# Antibody Fv design against a Nitrospirota DUF721 domain-containing protein

Target sequence: MKTSLRVNSSDIPLNVFTQEYIANVLFGIVRSFGPDAKEINLIIDAGILSIGTDRGPLKLRKDFSRQLIHNTIKGMLSPLKGVLWLENITISSRKTHKQAAVGDRK

Starting Fv, numbered sequentially along each chain: VH: QVQLVQSGAEVKKPGASVKVSCKASGFNFTELVIHWVRQAPGQRLEWMGWINFKDGKTIYDAKFQGRVTITRDTSASTAYMELSSLRSEDTAVYYCARYDAEINTFDVWGQGTLVTVSS VL: DIVMTQSPDSLAVSLGERATINCKSSQSLSLSFGERMPLAWYQQKPGQPPKLLIYWASYRASGVPDRFSGSGSGTDFTLTISSLQAEDVAVYYCKQFQYPRTFGGGTKVEIK

Modelled complex:
């Protein structure tokens, strides 16, 4: 799995462990509220959370659910160096093929 | 049904302050985020900042930090933008706009408020 | 800050002809693999607020005619009006919606 993180127009470098960790959290969240997805785009802007997937946008009708996800994301990102201001957050995660090339093991 | 209505045009002298209002109707204030954008005559649109109505949190563009104050009154469903220490370069039309999280940009705009700064 | 540069500054096009407006960002708007670029196009007529045309670089806003289309990725984006109509005379702005939000300088479209 791969993850890209942008905070306030700055790309935040992520190691492989952190990319996979964030992706697993996001895919777990989306599966709790909707169908399986292969790509997730999560945006927090002005305290407003939106989640898009390759299966369409994720509608979050309850304020509790929005707060739960929002706080999960903030807590998850808080230890990262270079993330001083969490005003505009864009996270993109996708499932990757485990194969390195055609005809590989799995 | 959904609209933003701004206060009327203002004429100010340099050094004064101006406060523009933006009344929102047809919105759930717990999901309402208002951005402020200005446009000087013949110039590009310039983003100033936003306010989240739920908690009153604000973020400003660095250009306006220290001169701009954005506030809201939830009981009146109204946002305010105050710009202090006015200069002739602050002559512009000031817009409020609603952020739509489903499209990640502005879908509803106020009609604009002309602020003229002249001696 | 991400600088948005539009070209041309003005464009004269005959009725029914194609108009093409370009927007370039000073850094990539793409995330590593996302297809939804944080880029919008607005139309503004004299004395009016901007009107949203395109969001996520290529999605038409509700009520926008099919002759308007957006494309591009990374740093290079295009708004196309396939058959210019008289009511399309306006200034067109691109806008990126990361922090801080920045607009392009505008492209004035006129009838030739």
């Amino acid at each position: 799995m791969k993850t890209s993180l942008r905070v306030n127009s700055s790309d935040i470098p992520l190691n492989v462990f952190t990319q996979e960790y964030i992706a697993n959290v996001l895919f777990g969240i989306v599966r709790s509220f909707g169908p399986d997805a292969k790509e997730i785009n999560l945006i927090i802007d002005a305290g407003i959370l939106s989640i898009g997937t390759d299966r369409g946008p994720l509608k979050l009708r309850k304020d509790f659910s929005r707060q739960l996800i929002h706080n999960t994301i903030k807590g998850m990102l808080s230890p990262l160096k270079g993330v001083l201001w969490l005003e505009n957050i864009t996270i993109s995660s996708r499932k990757t093929h485990k194969q390195a090339a055609v005809g590989d093991r799995k | 049904q959904v609209q933003l209505v701004q206060s009327g045009a203002e004429v100010k002298k340099p050094g004064a302050s101006v406060k523009v209002s933006c009344k929102a109707s047809g919105f759930n204030f717990t999901e309402l985020v208002i951005h402020w954008v200005r446009q000087a005559p013949g110039q590009r649109l310039e983003w100033m900042g936003w306010i989240n109505f739920k908690d009153g949190k604000t973020i400003y563009d660095a250009k306006f930090q220290g001169r701009v104050t954005i506030t809201r009154d939830t009981s009146a469903s109204t946002a305010y933008m105050e710009l202090s220490s006015l200069r002739s370069e602050d002559t512009a039309v000031y817009y409020c706009a609603r952020y739509d999280a489903e499209i990640n940009t502005f879908d509803v705009w106020g009609q604009g408020t002309l602020v003229t700064v002249s001696s | 800050d991400i600088v948005m540069t539009q070209s041309p500054d003005s464009l004269a096009v005959s009725l029914g002809e194609r108009a093409t407006i370009n927007c370039k960002s000073s850094q990539s708007l793409s995330l590593s693999f996302g297809e939804r670029m944080p880029l919008a196009w607005y139309q503004q007529k004299p004395g009016q607020p901007p009107k949203l045309l395109i969001y996520w670089a290529s999605y038409r806003a509700s009520g926008v005619p099919d002759r308007f289309s957006g494309s591009g990725s990374g740093t290079d984006f295009t708004l196309t009006i396939s058959s210019l109509q008289a009511e399309d005379v306006a200034v067109y702005y691109c806008k990126q919606f990361q922090y801080p939000r920045t607009f392009g300088g505008g492209t004035k479209v006129e009838i030739k």

All structures and outcomes here are computed predictions, with no binding measurements behind them.

## Heavy-chain contacts and CDR-L3

Step 1 is heavy-chain W50M, replacing a CDR-H2 tryptophan that rests against target Ala46. The modelled interface is plausibly as stable as before, and the starting design remains the running best. Methionine also reaches Ala46, suggesting that this contact needs no aromatic ring.

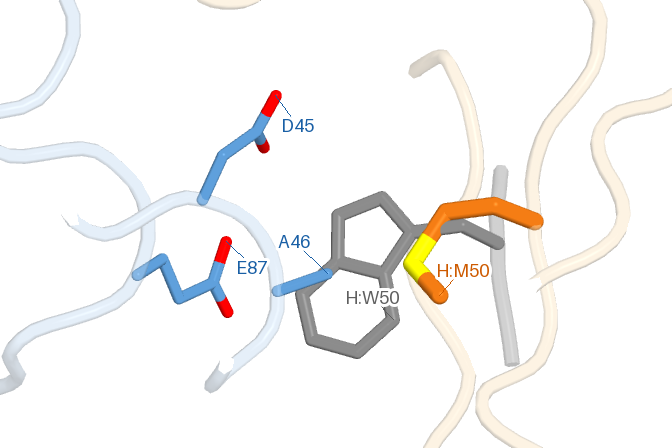
Heavy-chain W50M, with the old side chain gray, the new one orange, and target Asp45, Ala46 and Glu87 blue. Here and below, any dashes link polar atoms that lie close in one sampled model; the text follows the consensus of the predictions, so the two can differ.

Step 2 combines heavy-chain V33L+A101V with light-chain L31F. Val33 and Ala101 both touch target Ile48, while Leu31 lies on target Ser4, Arg6 and Thr90. Predicted binding comes out far weaker than for the running best. No reliable bound arrangement emerges, so contacts cannot show which enlargement is responsible.

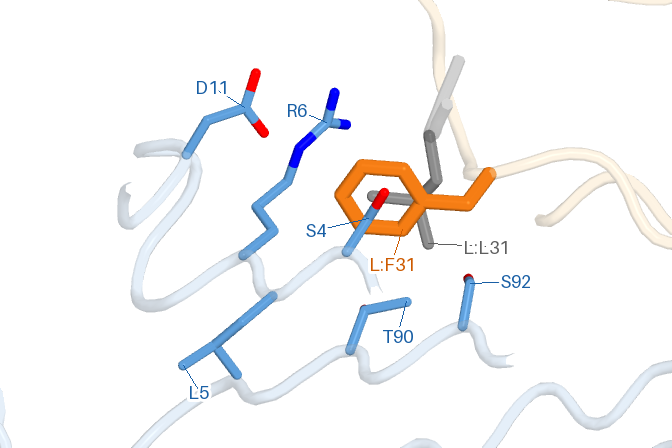
Light-chain L31F near target Ser4, Arg6 and Thr90.

Step 3, heavy-chain E102I, removes a CDR-H3 salt bridge to target Lys59. Grafting it onto the running best loosens the predicted grip. The Fv's placement becomes uncertain, perhaps because isoleucine cannot pair with the lysine's charge.

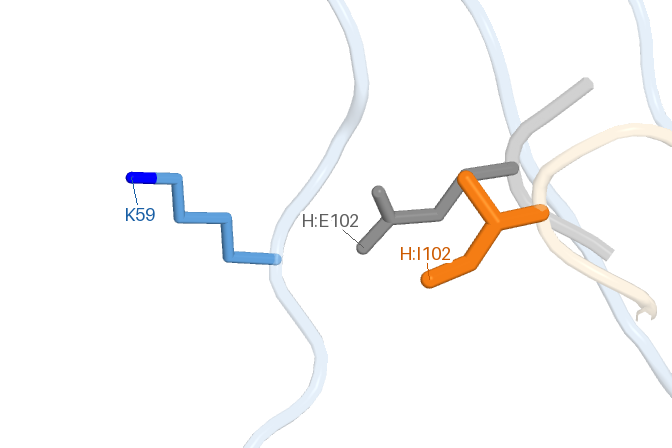
Heavy-chain E102I beside target Lys59.

Step 4 is light-chain Q98L in CDR-L3, where glutamine hydrogen-bonds to target Arg6 and touches target Ser9. The modelled interface is plausibly more stable, and the mutation is kept. Leucine still lies against Arg6, and the neighbouring light-chain Phe97 gains a backbone hydrogen bond to target Asn88. A nonpolar side chain may suit the arginine's aliphatic stem.

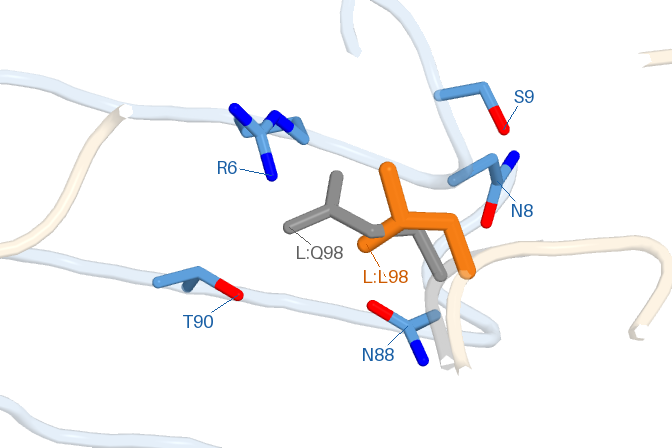
Light-chain Q98L near target Arg6, Ser9 and Asn88.

## CDR-H3, CDR-L1 and the salt bridges

Step 5 joins heavy-chain Y99Q+A101G to light-chain L31F. Tyr99 touches target Asp45 and Ile48, Ala101 meets target Ile48 and Ser50, and Leu31 covers target Ser4, Arg6 and Thr90. Computed binding comes out about equal to the running best, which stands. Gln99 hydrogen-bonds to the target Asp45 backbone, Phe31 adds target Leu5 and Ser92, and Gly101 makes little contact. Gains and losses may cancel.

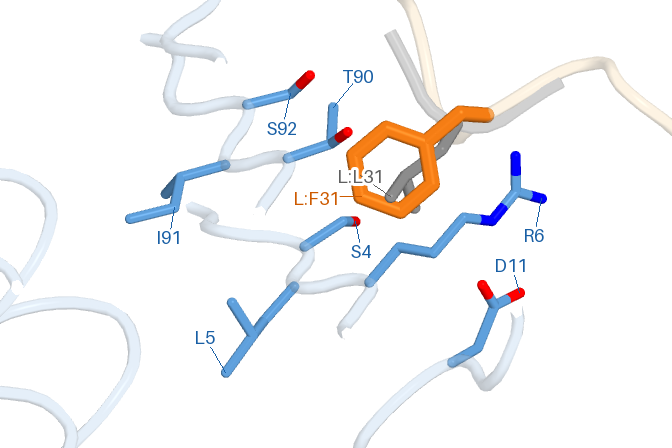
Light-chain L31F with target Leu5, Arg6, Thr90 and Ser92.

Step 6 pairs heavy-chain E102D with light-chain R36M. Glu102 bridges to target Lys59, and Arg36 leans on target Asn41. The pair is predicted to loosen the grip and is dropped. Asp102 switches to target Arg66, Met36 spreads over target Gly52, Thr53, Gly56 and Pro57, and heavy-chain Lys54 loses its salt bridge to target Asp63. The rearranged charge pairs may be costly, though neither mutation is isolated here.

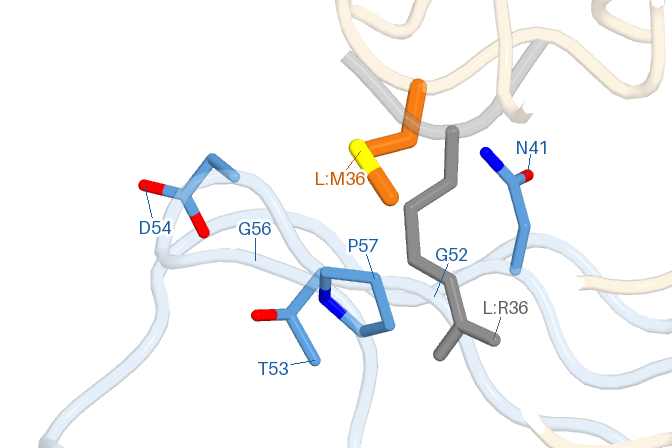
Light-chain R36M near target Asn41, Thr53 and Pro57, with the old binder overlaid on the new pose.

Step 7, light-chain R101S, replaces a CDR-L3 arginine that pairs with target Asp45 and Glu87. The modelled interface is plausibly far less stable, with no dependable pose. Serine, short and neutral, probably leaves this acidic patch without a counter-charge.

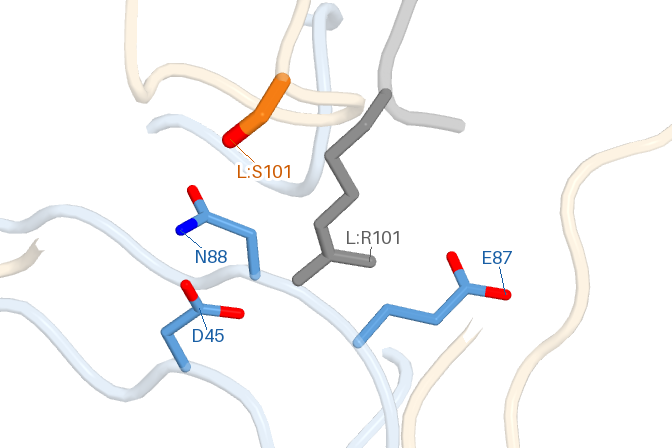
Light-chain R101S beside target Asp45 and Glu87.

Step 8 combines heavy-chain A101P with light-chain F33A+P38F. Ala101 meets target Ile48 and Ser50, Phe33 lies along target Ser92 to Arg94, and Pro38 only grazes target Arg6. Predicted binding comes out stronger, and all three carry forward. Pro101 preserves the alanine's contacts, Ala33 settles against target Lys2 to Ser4 with a backbone hydrogen bond, and Phe38 covers target Asn41, Ile43 and Thr90. Redistributing bulk may seat CDR-L1 better on the target's strands, but the credit belongs to the set.

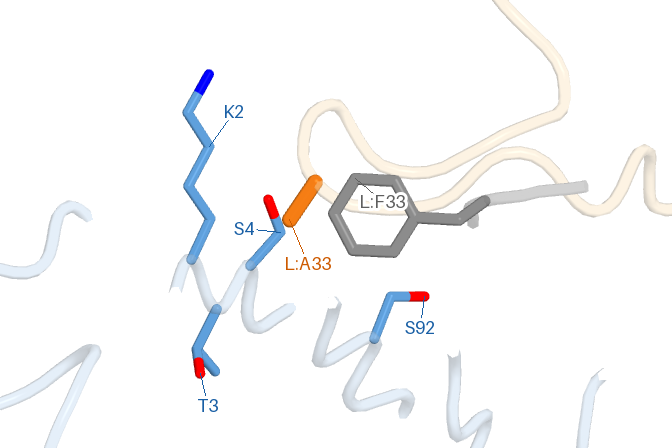
Light-chain F33A near target Lys2, Thr3 and Ser4, with the old binder overlaid on the new pose.

Step 9 is light-chain S32R+F38V. Ser32 hydrogen-bonds to target Ser4, and Phe38 covers target Asn41, Ile43 and Thr90. Grafting these onto the running best greatly loosens its predicted grip. The Fv shifts: Arg32 pairs with target Glu39 but sits near the like-charged target Arg94, and Val38 scarcely reaches Ile43. Lost packing and repulsion could both contribute.

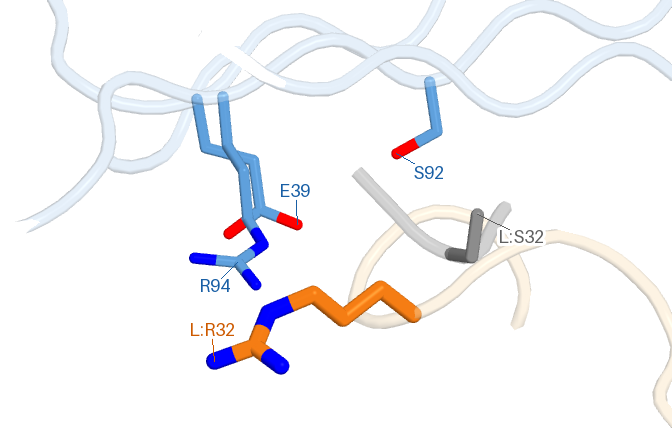
Light-chain S32R near target Glu39 and Arg94, with the old binder overlaid on the new pose.

Step 10 pairs heavy-chain E31N with light-chain A33S. Glu31 forms a salt bridge with target Arg66, and Ala33 nestles against target Lys2 to Ser4. The modelled interface is plausibly much less stable. Without a trustworthy pose, the lost charge and the added hydroxyl remain equally possible causes.

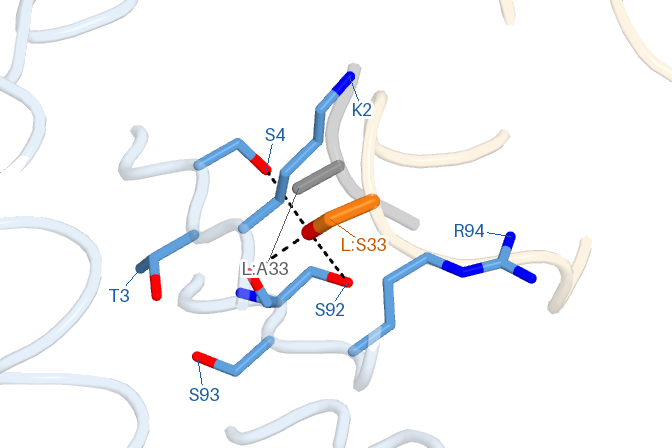
Light-chain A33S near target Lys2, Ser4 and Arg94.

## Around target Glu87

Step 11 is heavy-chain I59T, at a CDR-H2 residue touching target Glu87. Computed binding comes out about equal, so isoleucine stays. Threonine keeps the contact and adds a hydrogen bond, which may only repay the cost of displacing water.

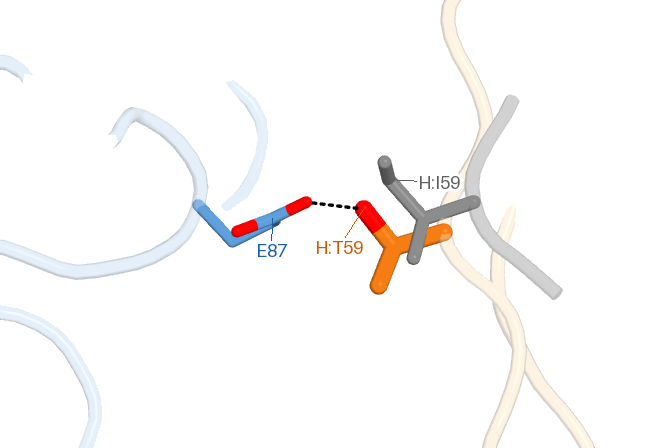
Heavy-chain I59T beside target Glu87.

Step 12 is light-chain L31G+Y99H. Leu31 spans target Ser4 to Arg6, Thr90 and Ser92, while Tyr99 touches target Asn8 and Asn88 and hydrogen-bonds to target Glu87. The predicted grip loosens sharply, and the Fv cannot be placed reliably. Shrinking two broadly engaged side chains probably removes too much packing.

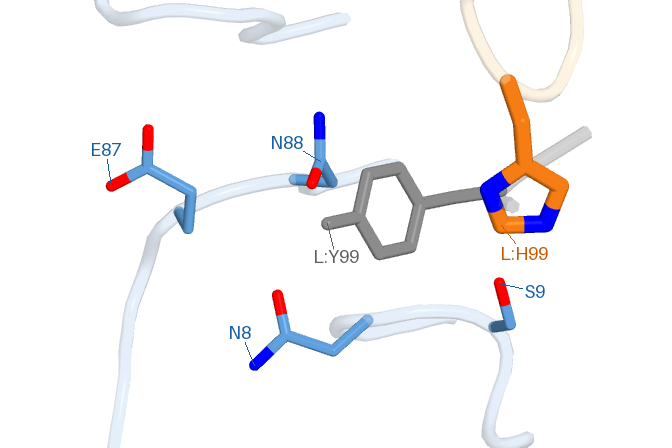
Light-chain Y99H near target Asn8, Glu87 and Asn88.

## CDR-L1 and its neighbouring loops

Step 13 tries light-chain R36M alone. Arg36 now touches target Asn41 and makes backbone-mediated hydrogen bonds with target Glu39 and Thr53. The modelled interface is plausibly more stable, giving a new running best. Methionine keeps the Glu39 bond and lies against target Glu39, Thr53 and Asp54, while light-chain Trp56 gains target Asn41 and Ile43. Better packing seems to outweigh losing the salt bridge to target Lys59. The setback in step 6 may therefore reflect heavy-chain E102D or the earlier loop sequences.

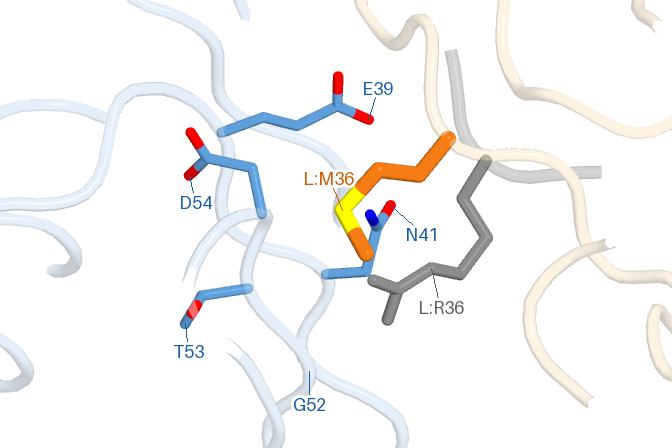
Light-chain R36M near target Glu39, Thr53 and Asp54.

Step 14 is light-chain E35Q+F38Y+Y99I. Glu35 pairs with target Arg94, Phe38 covers target Asn41, Ile43 and Thr90, and Tyr99 engages target Arg6, Asn8, Ser9, Glu87 and Asn88. Predicted binding comes out far weaker. Tyr38 retains the ring's contacts and hydrogen-bonds to Asn41, but Gln35 loses the salt bridge and Ile99 keeps only Asn88. Those losses are the likelier causes.

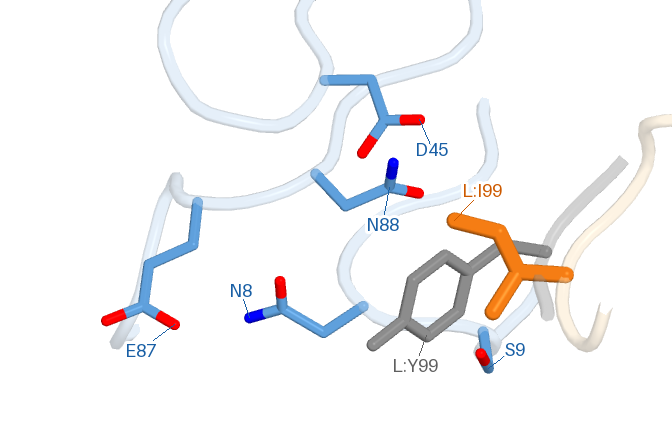
Light-chain Y99I near target Asn8, Glu87 and Asn88.

Step 15 pairs heavy-chain Y99V with light-chain S32E. The tyrosine touches target Ile48, and the serine hydrogen-bonds to target Ser4. Grafting both onto the running best improves its predicted grip, and they are kept. Neither new residue makes much contact, so the local picture does not explain the gain. It may be indirect, as heavy-chain Ile103 now reaches target Pro57 and light-chain Trp56 moves to target Gly52 and Gly56.

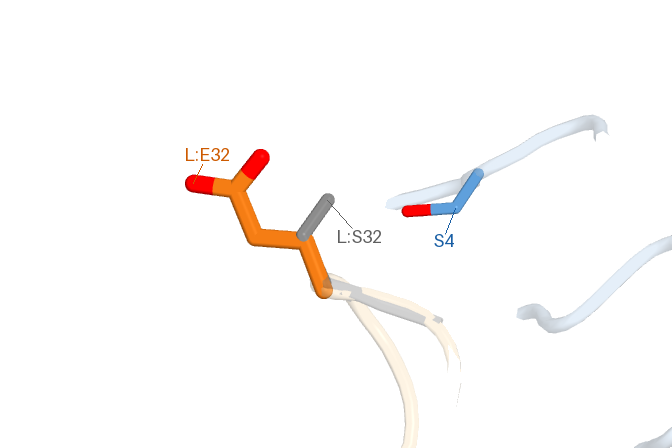
Light-chain S32E beside target Ser4.

Step 16, light-chain Y59E, replaces a CDR-L2 tyrosine that hydrogen-bonds to the backbone of target Asp54. The modelled interface is plausibly as stable as before, and the mutation is not adopted. Glutamate finds no lasting partner, suggesting that the bond contributes little.

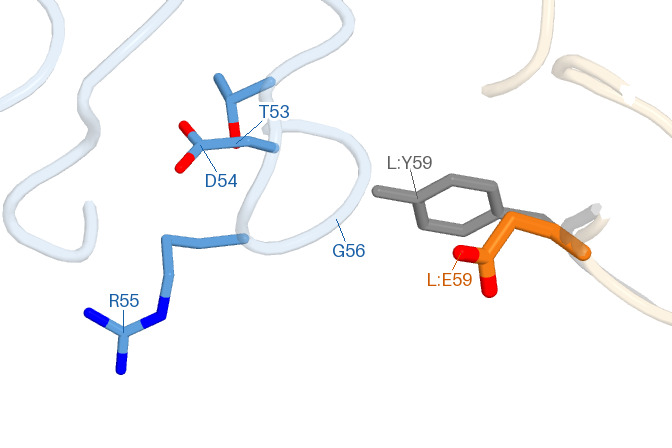
Light-chain Y59E near target Asp54 and Arg55.

Step 17 is light-chain A33L, where alanine fits against target Lys2, Thr3 and Ser4. Computed binding comes out weaker than for the running best. Leucine keeps the backbone hydrogen bonds to target Ser4 and Arg94 but shifts its packing from the former to the latter. The site appears to prefer a small side chain.

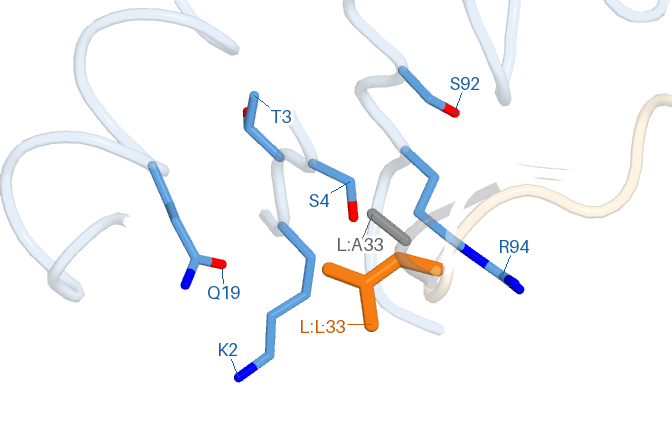
Light-chain A33L near target Lys2, Ser4 and Arg94.

Step 18, light-chain F38W, enlarges the ring on target Asn41, Ile43 and Thr90. The predicted grip loosens. Tryptophan touches the same residues, but light-chain Glu35 loses its salt bridge to target Arg94, and light-chain Met36 loses packing against target Glu39 and Thr53. The extra bulk may displace the adjoining loop.

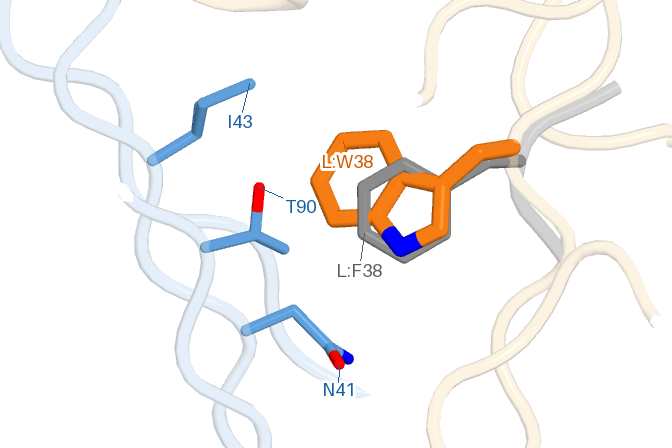
Light-chain F38W with target Asn41, Ile43 and Thr90.

## The whole interface

The overall best design carries heavy-chain Y99V+A101P and light-chain S32E+F33A+R36M+P38F+Q98L. It is predicted to bind far better than the start, with a confidently modelled interface.

Final sequence: VH: QVQLVQSGAEVKKPGASVKVSCKASGFNFTELVIHWVRQAPGQRLEWMGWINFKDGKTIYDAKFQGRVTITRDTSASTAYMELSSLRSEDTAVYYCARVDPEINTFDVWGQGTLVTVSS VL: DIVMTQSPDSLAVSLGERATINCKSSQSLSLEAGEMMFLAWYQQKPGQPPKLLIYWASYRASGVPDRFSGSGSGTDFTLTISSLQAEDVAVYYCKQFLYPRTFGGGTKVEIK

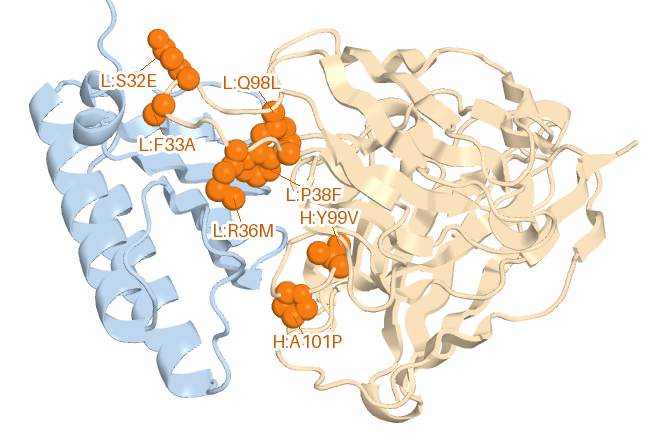
The final complex, with the target pale blue, the binder pale orange and side chains that differ from the start as orange spheres.

The predictions favor a CDR-L1 that lies closely along the target's strands. On the light chain, that means a sizeable hydrophobic residue at 31, alanine at 33, glutamate at 35 facing target Arg94, methionine at 36 and phenylalanine at 38. In CDR-L3 they favor Leu98, Tyr99 against target Glu87 and Asn88, and especially Arg101 opposite target Asp45. On the heavy chain they favor Glu102 near target Lys59, while positions 50, 59 and 99 accept some change.

The single mutations to avoid, by these predictions, add bulk at light-chain 33 or 38, or remove the charge at light-chain 101 or heavy-chain 102. Shrinking light-chain 31, 38 or 99 also looks risky, although that evidence comes only from combined mutations.